User: The target is an aldehyde dehydrogenase domain-containing protein from Pseudomonadota.

Target sequence: MSVREIPMYIDGQPVQSQSQEWRDVVNPATQEVVARVPFCSADEVERAIHSAKEAFKEWRKVPLGKRMRIMLKLQALIRDNTAELAALITEEHGKTLPDAEGEVGRGLEVVEHACSITLAAVG

Starting minibinder: SEAEERVDEAIDFLPEDGHRALLRLLRRFLGGVPGIALRLFEAESKTAREAFRRWIRFILFGR

In silico complex, binder last:
């Protein structure tokens, strides 16, 4: 089994870290090393944050209609994955499955309402 | 703004565990600037609700 190196992300692209320090990721069942992740230096973290903030400036220039397509995609993902999301809520938080399904439905409504409010404000 | 405040009110309707579920879904499927923004806001925020609120406002209002 080969050990893979987990990249960092700069400008939305994976980039191998230049760190000299790496942390092994171990399969707890076999004690085998399955991957390594870098201890990113403060300089590497700061560069990643700066790069992200520069990209955010470009996002602000994207027209609202295109930005709202992200919300429409989220809506579809929630709808298509409702059972999975409800199961995760039940497993992690102890709610009954019907309660968790209700929670997912409310999440969908939040997304829909946020889009509606934003469109009314524009128009 | 008033629009941002009304979006915040809608977000508060959903409990924290609902926000955590939504963020988990977003992390799995989002890339690009929206995905990077989500990760940054999660690192900066104390709760999933706060992270999601900041993400939604960034996506919709650019802030």
């Amino acid at each position: 089994m080969s050990v893979r190196e987990i990249p960092m992300y700069i400008d939305g692209q994976p980039v191998q870290s230049q760190s000299q320090e790496w942390r092994d990721v171990v399969n707890p069942a076999t004690q085998e090393v399955v991957a390594r992740v870098p201890f990113c230096s403060a300089d590497e973290v700061e560069r990643a944050i700066h790069s992200a903030k520069e990209a955010f400036k470009e996002w602000r220039k994207v027209p609202l209609g295109k930005r709202m397509r992200i919300m429409l995609k989220l809506q579809a993902l929630i709808r298509d994955n409702t059972a999975e999301l409800a199961a995760l809520i039940t497993e992690e938080h102890g709610k009954t499955l019907p309660d968790a399904e209700g929670e997912v439905g409310r999440g969908l409504e939040v997304v829909e309402h946020a889009c509606s409010i934003t469109l009314a404000a524009v128009g | 703004s008033e629009a941002e405040e009304r979006v915040d009110e809608a977000i508060d309707f959903l409990p924290e565990d609902g926000h955590r579920a939504l963020l988990r879904l977003l992390r799995r499927f989002l890339g690009g600037v929206p995905g990077i923004a989500l990760r940054l806001f999660e690192a900066e925020s104390k709760t999933a609700r706060e992270a999601f609120r900041r993400w939604i406002r960034f996506i919709l209002f650019g802030r």

Every structure and binding outcome discussed here is a computational prediction rather than a measurement. What does F29N do in the binder's second helix?

Expert: F29N improves the modelled interface. Like the phenylalanine, the asparagine rests against target L77, but it adds a backbone hydrogen bond with target K73, which may explain the gain. This variant becomes the baseline, the design that subsequent replacements are made in and compared with.

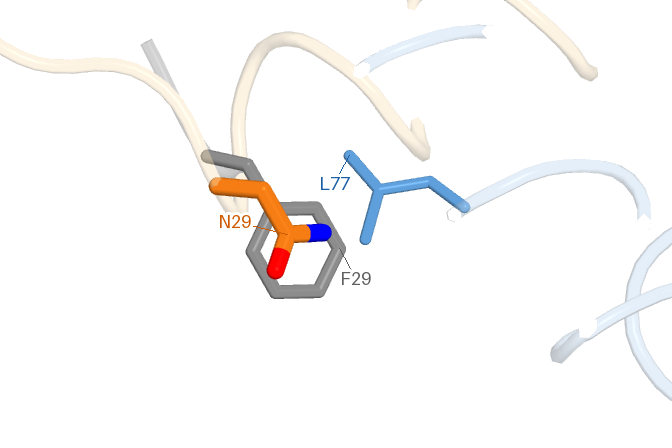
F29N beside target L77, with the old side chain gray, the new one orange and target residues blue. Each close-up shows one of several predicted models, with close polar atoms joined by dashes; the text goes by what most predictions agree on, which may be fewer bonds.

User: What about I59D, in the fourth helix?

Expert: Predicted affinity falls sharply. Binder I59 nestles against target W59, I70 and M71 and shares a backbone hydrogen bond with target R67. With aspartate, the binder cannot be placed reliably, probably because burying a charge among these nonpolar side chains is costly.

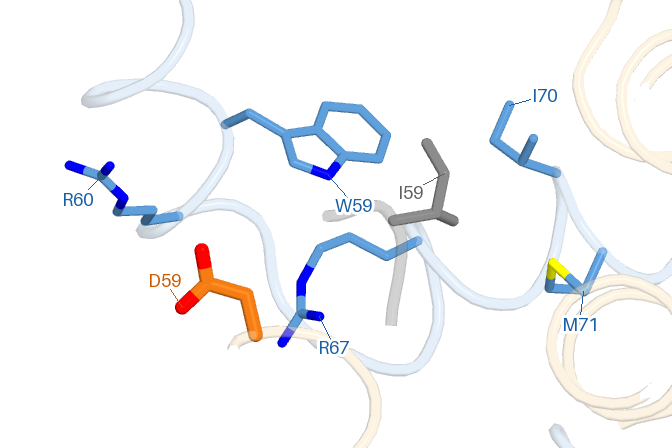
I59D, overlaid on the baseline pose, with target W59, R60, R67, I70 and M71.

User: And leucine there, I59L?

Expert: The modelled interface deteriorates, and the binder's position is again uncertain. Leucine matches isoleucine in size and greasiness but branches farther from the backbone, so the patch formed by target W59, I70 and M71 seems sensitive to shape. I59 stays.

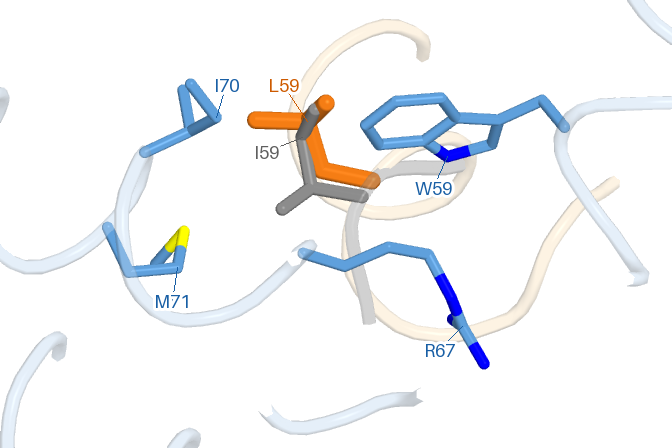
I59L among target W59, R67, I70 and M71.

User: How does L14S fare, in the loop after the first helix?

Expert: L14S lowers predicted affinity. The leucine lies along target E103, R106 and G107, whereas serine only grazes target V110 and is probably too small to cover that surface. Elsewhere, binder R39 gains contact with target Y9, while binder R20 loses its hydrogen bond to target H93. The baseline keeps L14.

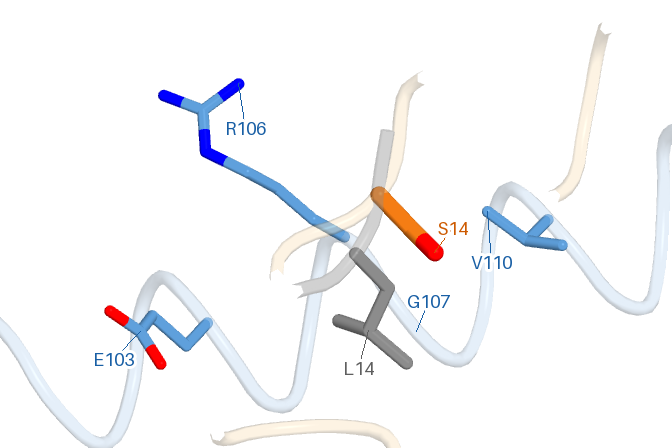
L14S with target E103, R106, G107 and V110.

User: What happens with I59Q?

Expert: The modelled interface deteriorates severely. No dependable pose emerges to compare with the isoleucine's contacts. Glutamine is neutral, which suggests that even an uncharged polar group suits this hydrophobic patch poorly.

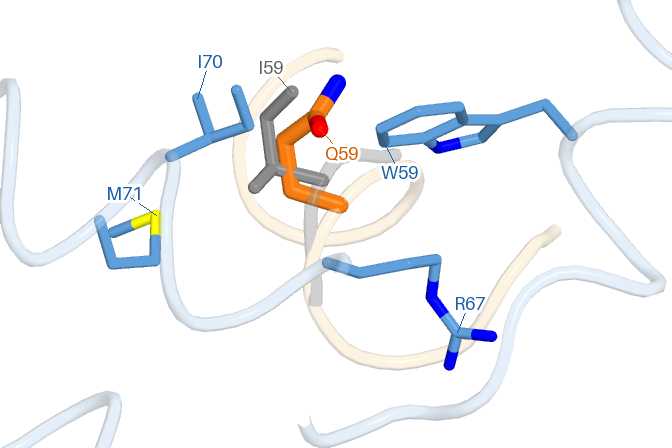
I59Q near target W59, R67, I70 and M71.

User: And L26D, in the second helix?

Expert: There is a large fall in predicted affinity. Binder L26 meets target L74, leucine against leucine, while the aspartate variant has no trustworthy placement. A carboxylate here would presumably give up its surrounding water without finding a polar partner.

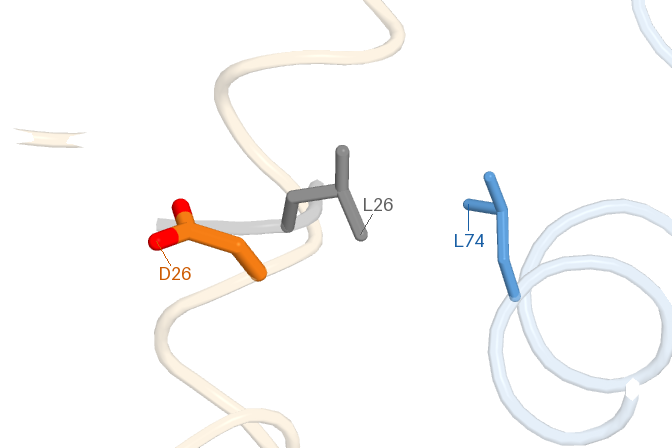
L26D, superimposed on the baseline pose, beside target L74.

User: What does L26Y do at the same position?

Expert: Predicted affinity falls, though less steeply. Tyrosine keeps the contact with target L74 and reaches target I78, while binder L22 and L30 pick up target G107 and L74, respectively. However, binder F52 loses target L74, and binder F58 loses its backbone hydrogen bond with target W59. The larger ring may unsettle its neighbours, and L26 is retained.

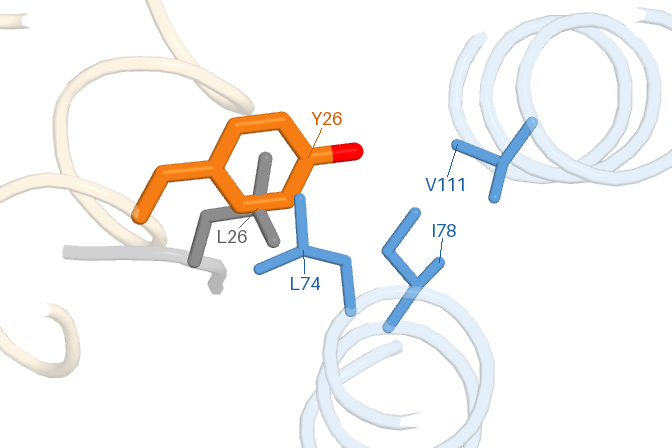
L26Y with target L74, I78 and V111.

User: How about F58V, in the fourth helix?

Expert: With F58V the modelled interface deteriorates. The phenylalanine leans on the aromatic target residues F56 and W59. Valine preserves the backbone hydrogen bond with target W59 but loses the packing against both, apparently because it is too short.

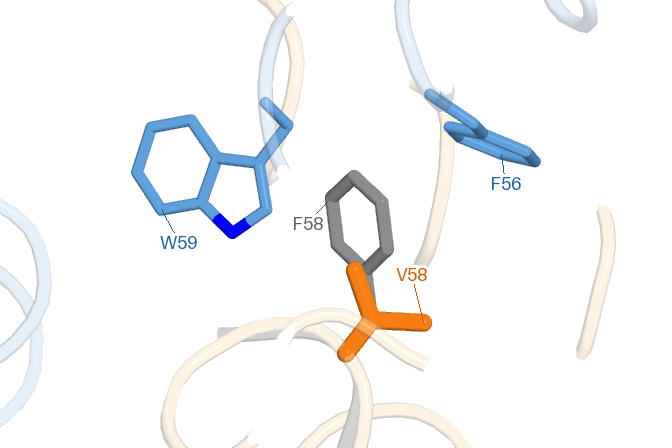
F58V beside target F56 and W59.

User: And F58M?

Expert: Predicted affinity is about the same. Methionine maintains the packing against target F56 and W59 along with the hydrogen bond, and binder I36 gains contact with target D11 and G12. Set beside valine, this suggests that nonpolar reach matters more than a ring. With no clear gain, F58 stays.

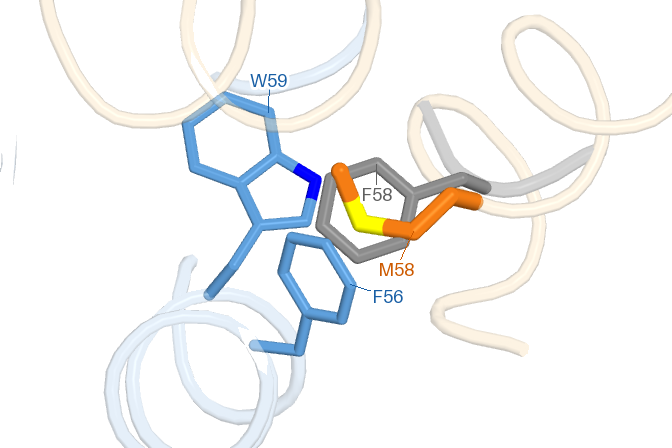
F58M next to target F56 and W59.

User: What comes of L30F, in the loop after the second helix?

Expert: Predicted affinity rises. The leucine only brushes target I70, whereas phenylalanine settles against target I70, K73, L74 and L77, plausibly filling an underused, largely nonpolar space. Binder I59 also gains a backbone hydrogen bond with target W59, although binder W55 loses target M71. L30F joins F29N in the baseline.

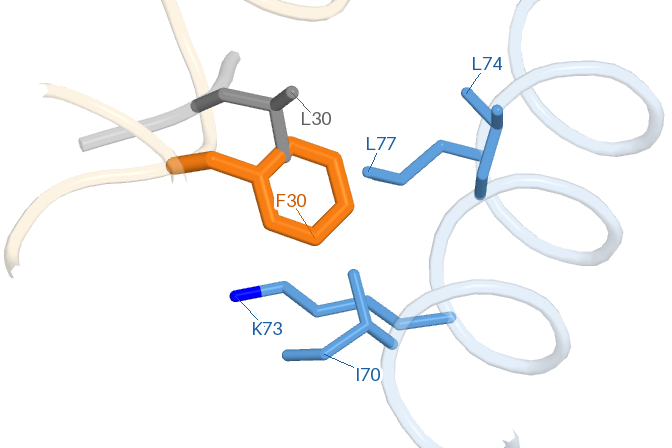
L30F with target I70, K73, L74 and L77.

User: What does I59W do to this baseline?

Expert: It makes the modelled interface deteriorate greatly. The isoleucine's fit against target W59, I70 and M71 gives way to an unresolved binding arrangement. Tryptophan is hydrophobic, but is probably too bulky for a site that disfavors even leucine.

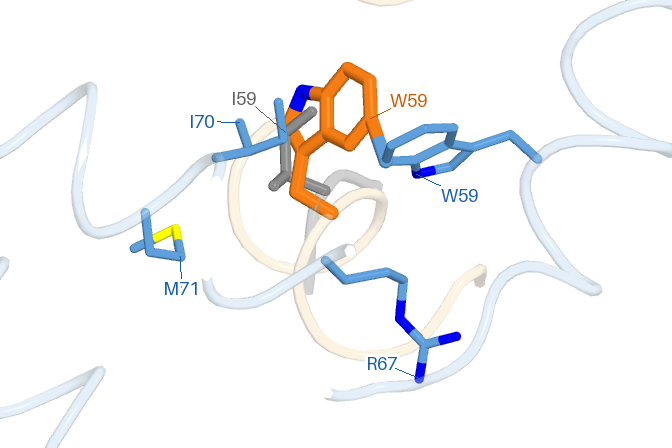
The binder's I59W replacement with target W59, R67, I70 and M71.

User: How does N29I turn out?

Expert: Predicted affinity falls a long way. Binder N29 touches target L77 and has the backbone hydrogen bond with target K73, but the isoleucine variant is placed too uncertainly to read its contacts. Since asparagine also outperforms phenylalanine, this helix end may prefer a small polar residue, or a backbone shape that asparagine adopts more easily.

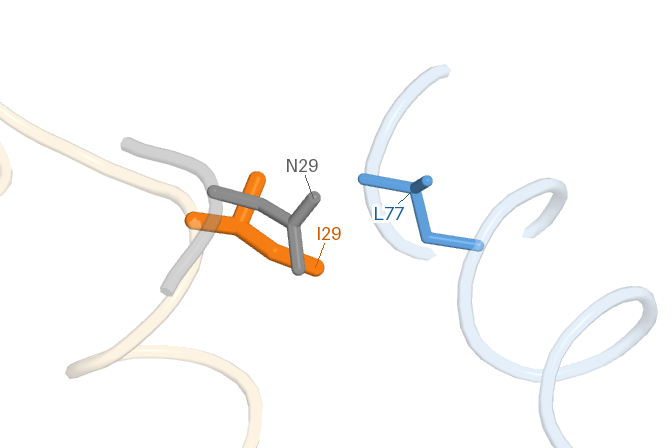
N29I beside target L77.

User: What about G18R, early in the second helix?

Expert: The modelled interface deteriorates. Glycine has a backbone hydrogen bond with target E103. Arginine instead contacts target I89 and forms a salt bridge with target E103, but brings its positive charge near target K95. Binder D17 loses its salt bridge to that lysine, and binder P15 loses target E103.

These costs seem to outweigh the gains: binder L14 reaches target V110, and binder D17 hydrogen bonds to target H93 and escapes the like charge of target E103. The replacement is dropped.

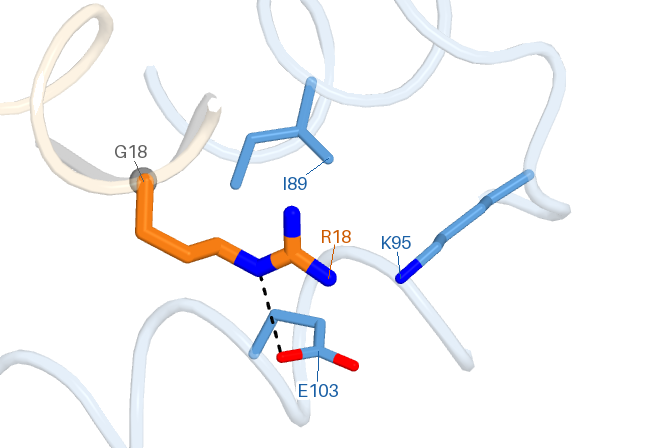
G18R among target I89, K95 and E103.

User: And G18L?

Expert: This time the modelled interface improves. In place of the glycine's hydrogen bond, leucine fits against target I89, E103 and V104, probably filling the space without arginine's charge conflict. Binder L14 gains target V110, while binder A21 loses target I89 and binder R24 loses its salt bridge with target E92. G18L is carried forward.

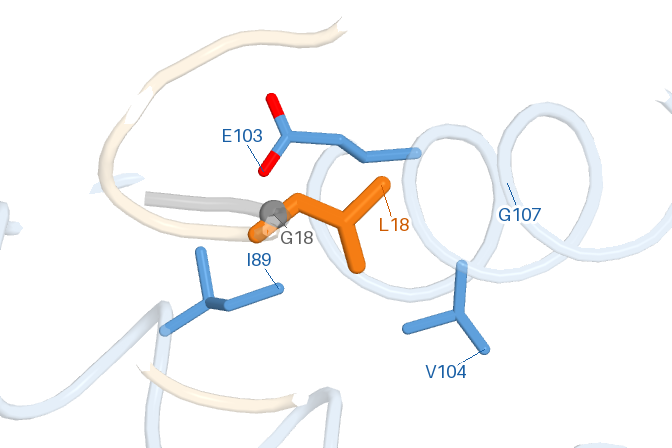
G18L with target I89, E103, V104 and G107.

User: What is the effect of L25W, farther along that helix?

Expert: Predicted affinity falls steeply. The leucine sits among target L77, I78, N81 and L85, and tryptophan keeps all of these except I78. Binder R24 regains its salt bridge with target E92 but loses target L88. The broad ring may seat poorly, though these modest changes do not fully explain so large a fall.

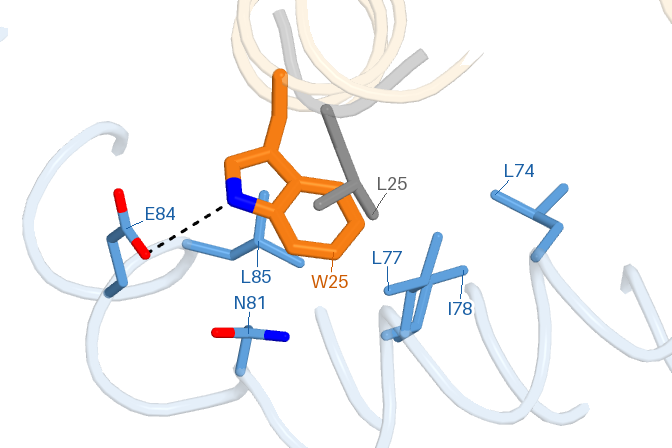
L25W among target L74, L77, I78, N81, E84 and L85.

User: How does F30I compare with the baseline?

Expert: Predicted affinity holds steady. Isoleucine keeps target K73 but gives up target I70, L74 and L77. Binder D17 and V33 gain target I89 and A55, respectively, and binder L14 loses target R106. The contacts do not explain the tie, which cautions against crediting the earlier gain solely to the ring's wider reach. F30 remains.

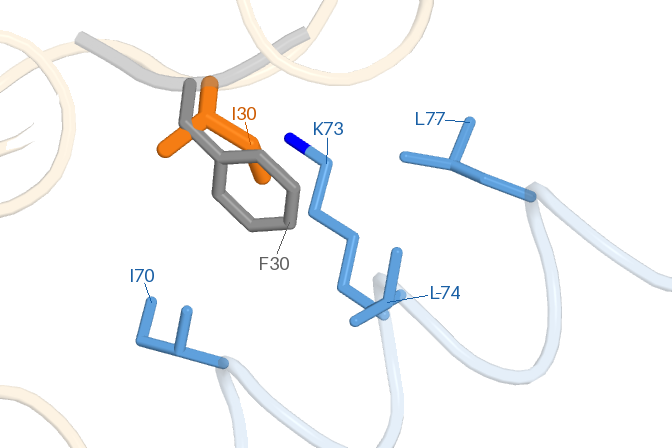
F30I near target I70, K73, L74 and L77.

User: What about R39H, in the third helix?

Expert: The modelled interface is about as good as before. Arginine touches target Y9, whereas histidine finds no consistent partner, so that contact appears dispensable. The baseline is unchanged.

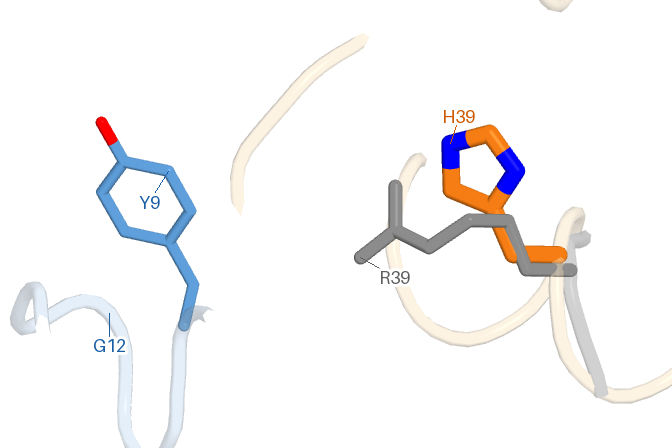
R39H with target Y9 and G12.

User: And V33I, in the same helix?

Expert: V33I leaves predicted affinity essentially level. Valine contacts target F56 and W59, and isoleucine keeps only the latter. The position seems to tolerate either branched side chain, and V33 is kept.

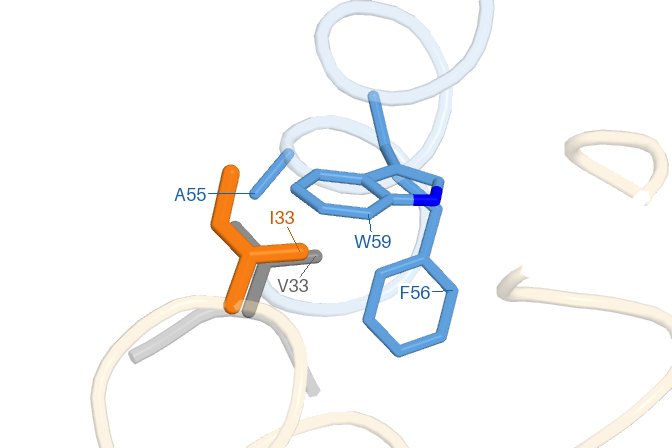
V33I beside target A55, F56 and W59.

User: What does L40F do?

Expert: Predicted affinity hardly moves. Both side chains rest on target F56, and in the variant binder V33 and I36 also reach target A55. The ring brings no evident advantage, so L40 stays.

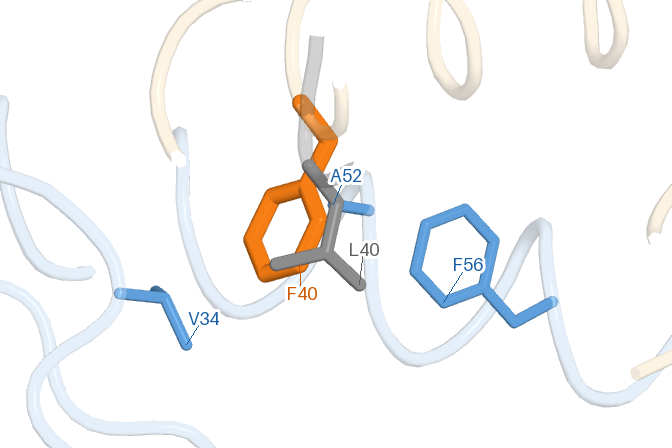
L40F with target V34, A52 and F56.

User: Which design comes out best overall?

Expert: The one carrying G18L, F29N and L30F. Its modelled interface is greatly improved over the start and is predicted with confidence.

Final sequence: SEAEERVDEAIDFLPEDLHRALLRLLRRNFGGVPGIALRLFEAESKTAREAFRRWIRFILFGR

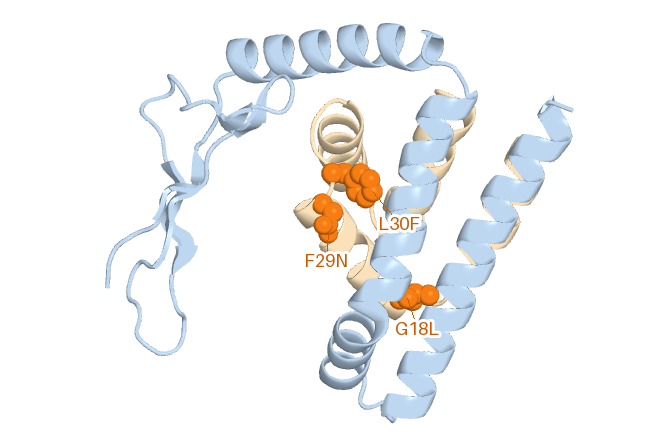
The whole final complex, with the target pale blue, the binder pale orange and the side chains that differ from the start as orange spheres.

User: What does this target want from a binder?

Expert: The predictions favor nonpolar side chains of well-matched size. On the binder's second helix, that means leucine at 18 against target I89 and V104, at 25 against target L77, I78 and L85, and at 26 against target L74. In the flanking loops, they favor leucine at 14 and phenylalanine or isoleucine at 30.

On the fourth helix, binder I59, facing target W59, I70 and M71, is preferred to every alternative tried. Position 58 does best with enough reach to meet target F56 and W59, which phenylalanine and methionine both supply.

Among polar residues, asparagine is favored at binder position 29. Binder D17, R20 and R28 form modelled salt bridges with target K95, E92 and E84, respectively, though no variant tests them directly. The third helix tolerates the replacements tried at 33, 39 and 40.

The predictions argue against charged or polar residues at binder positions 26 and 59, oversized rings at 25, 26 and 59, short side chains at 14 and 58, isoleucine at 29, and a positive charge at 18 beside target K95.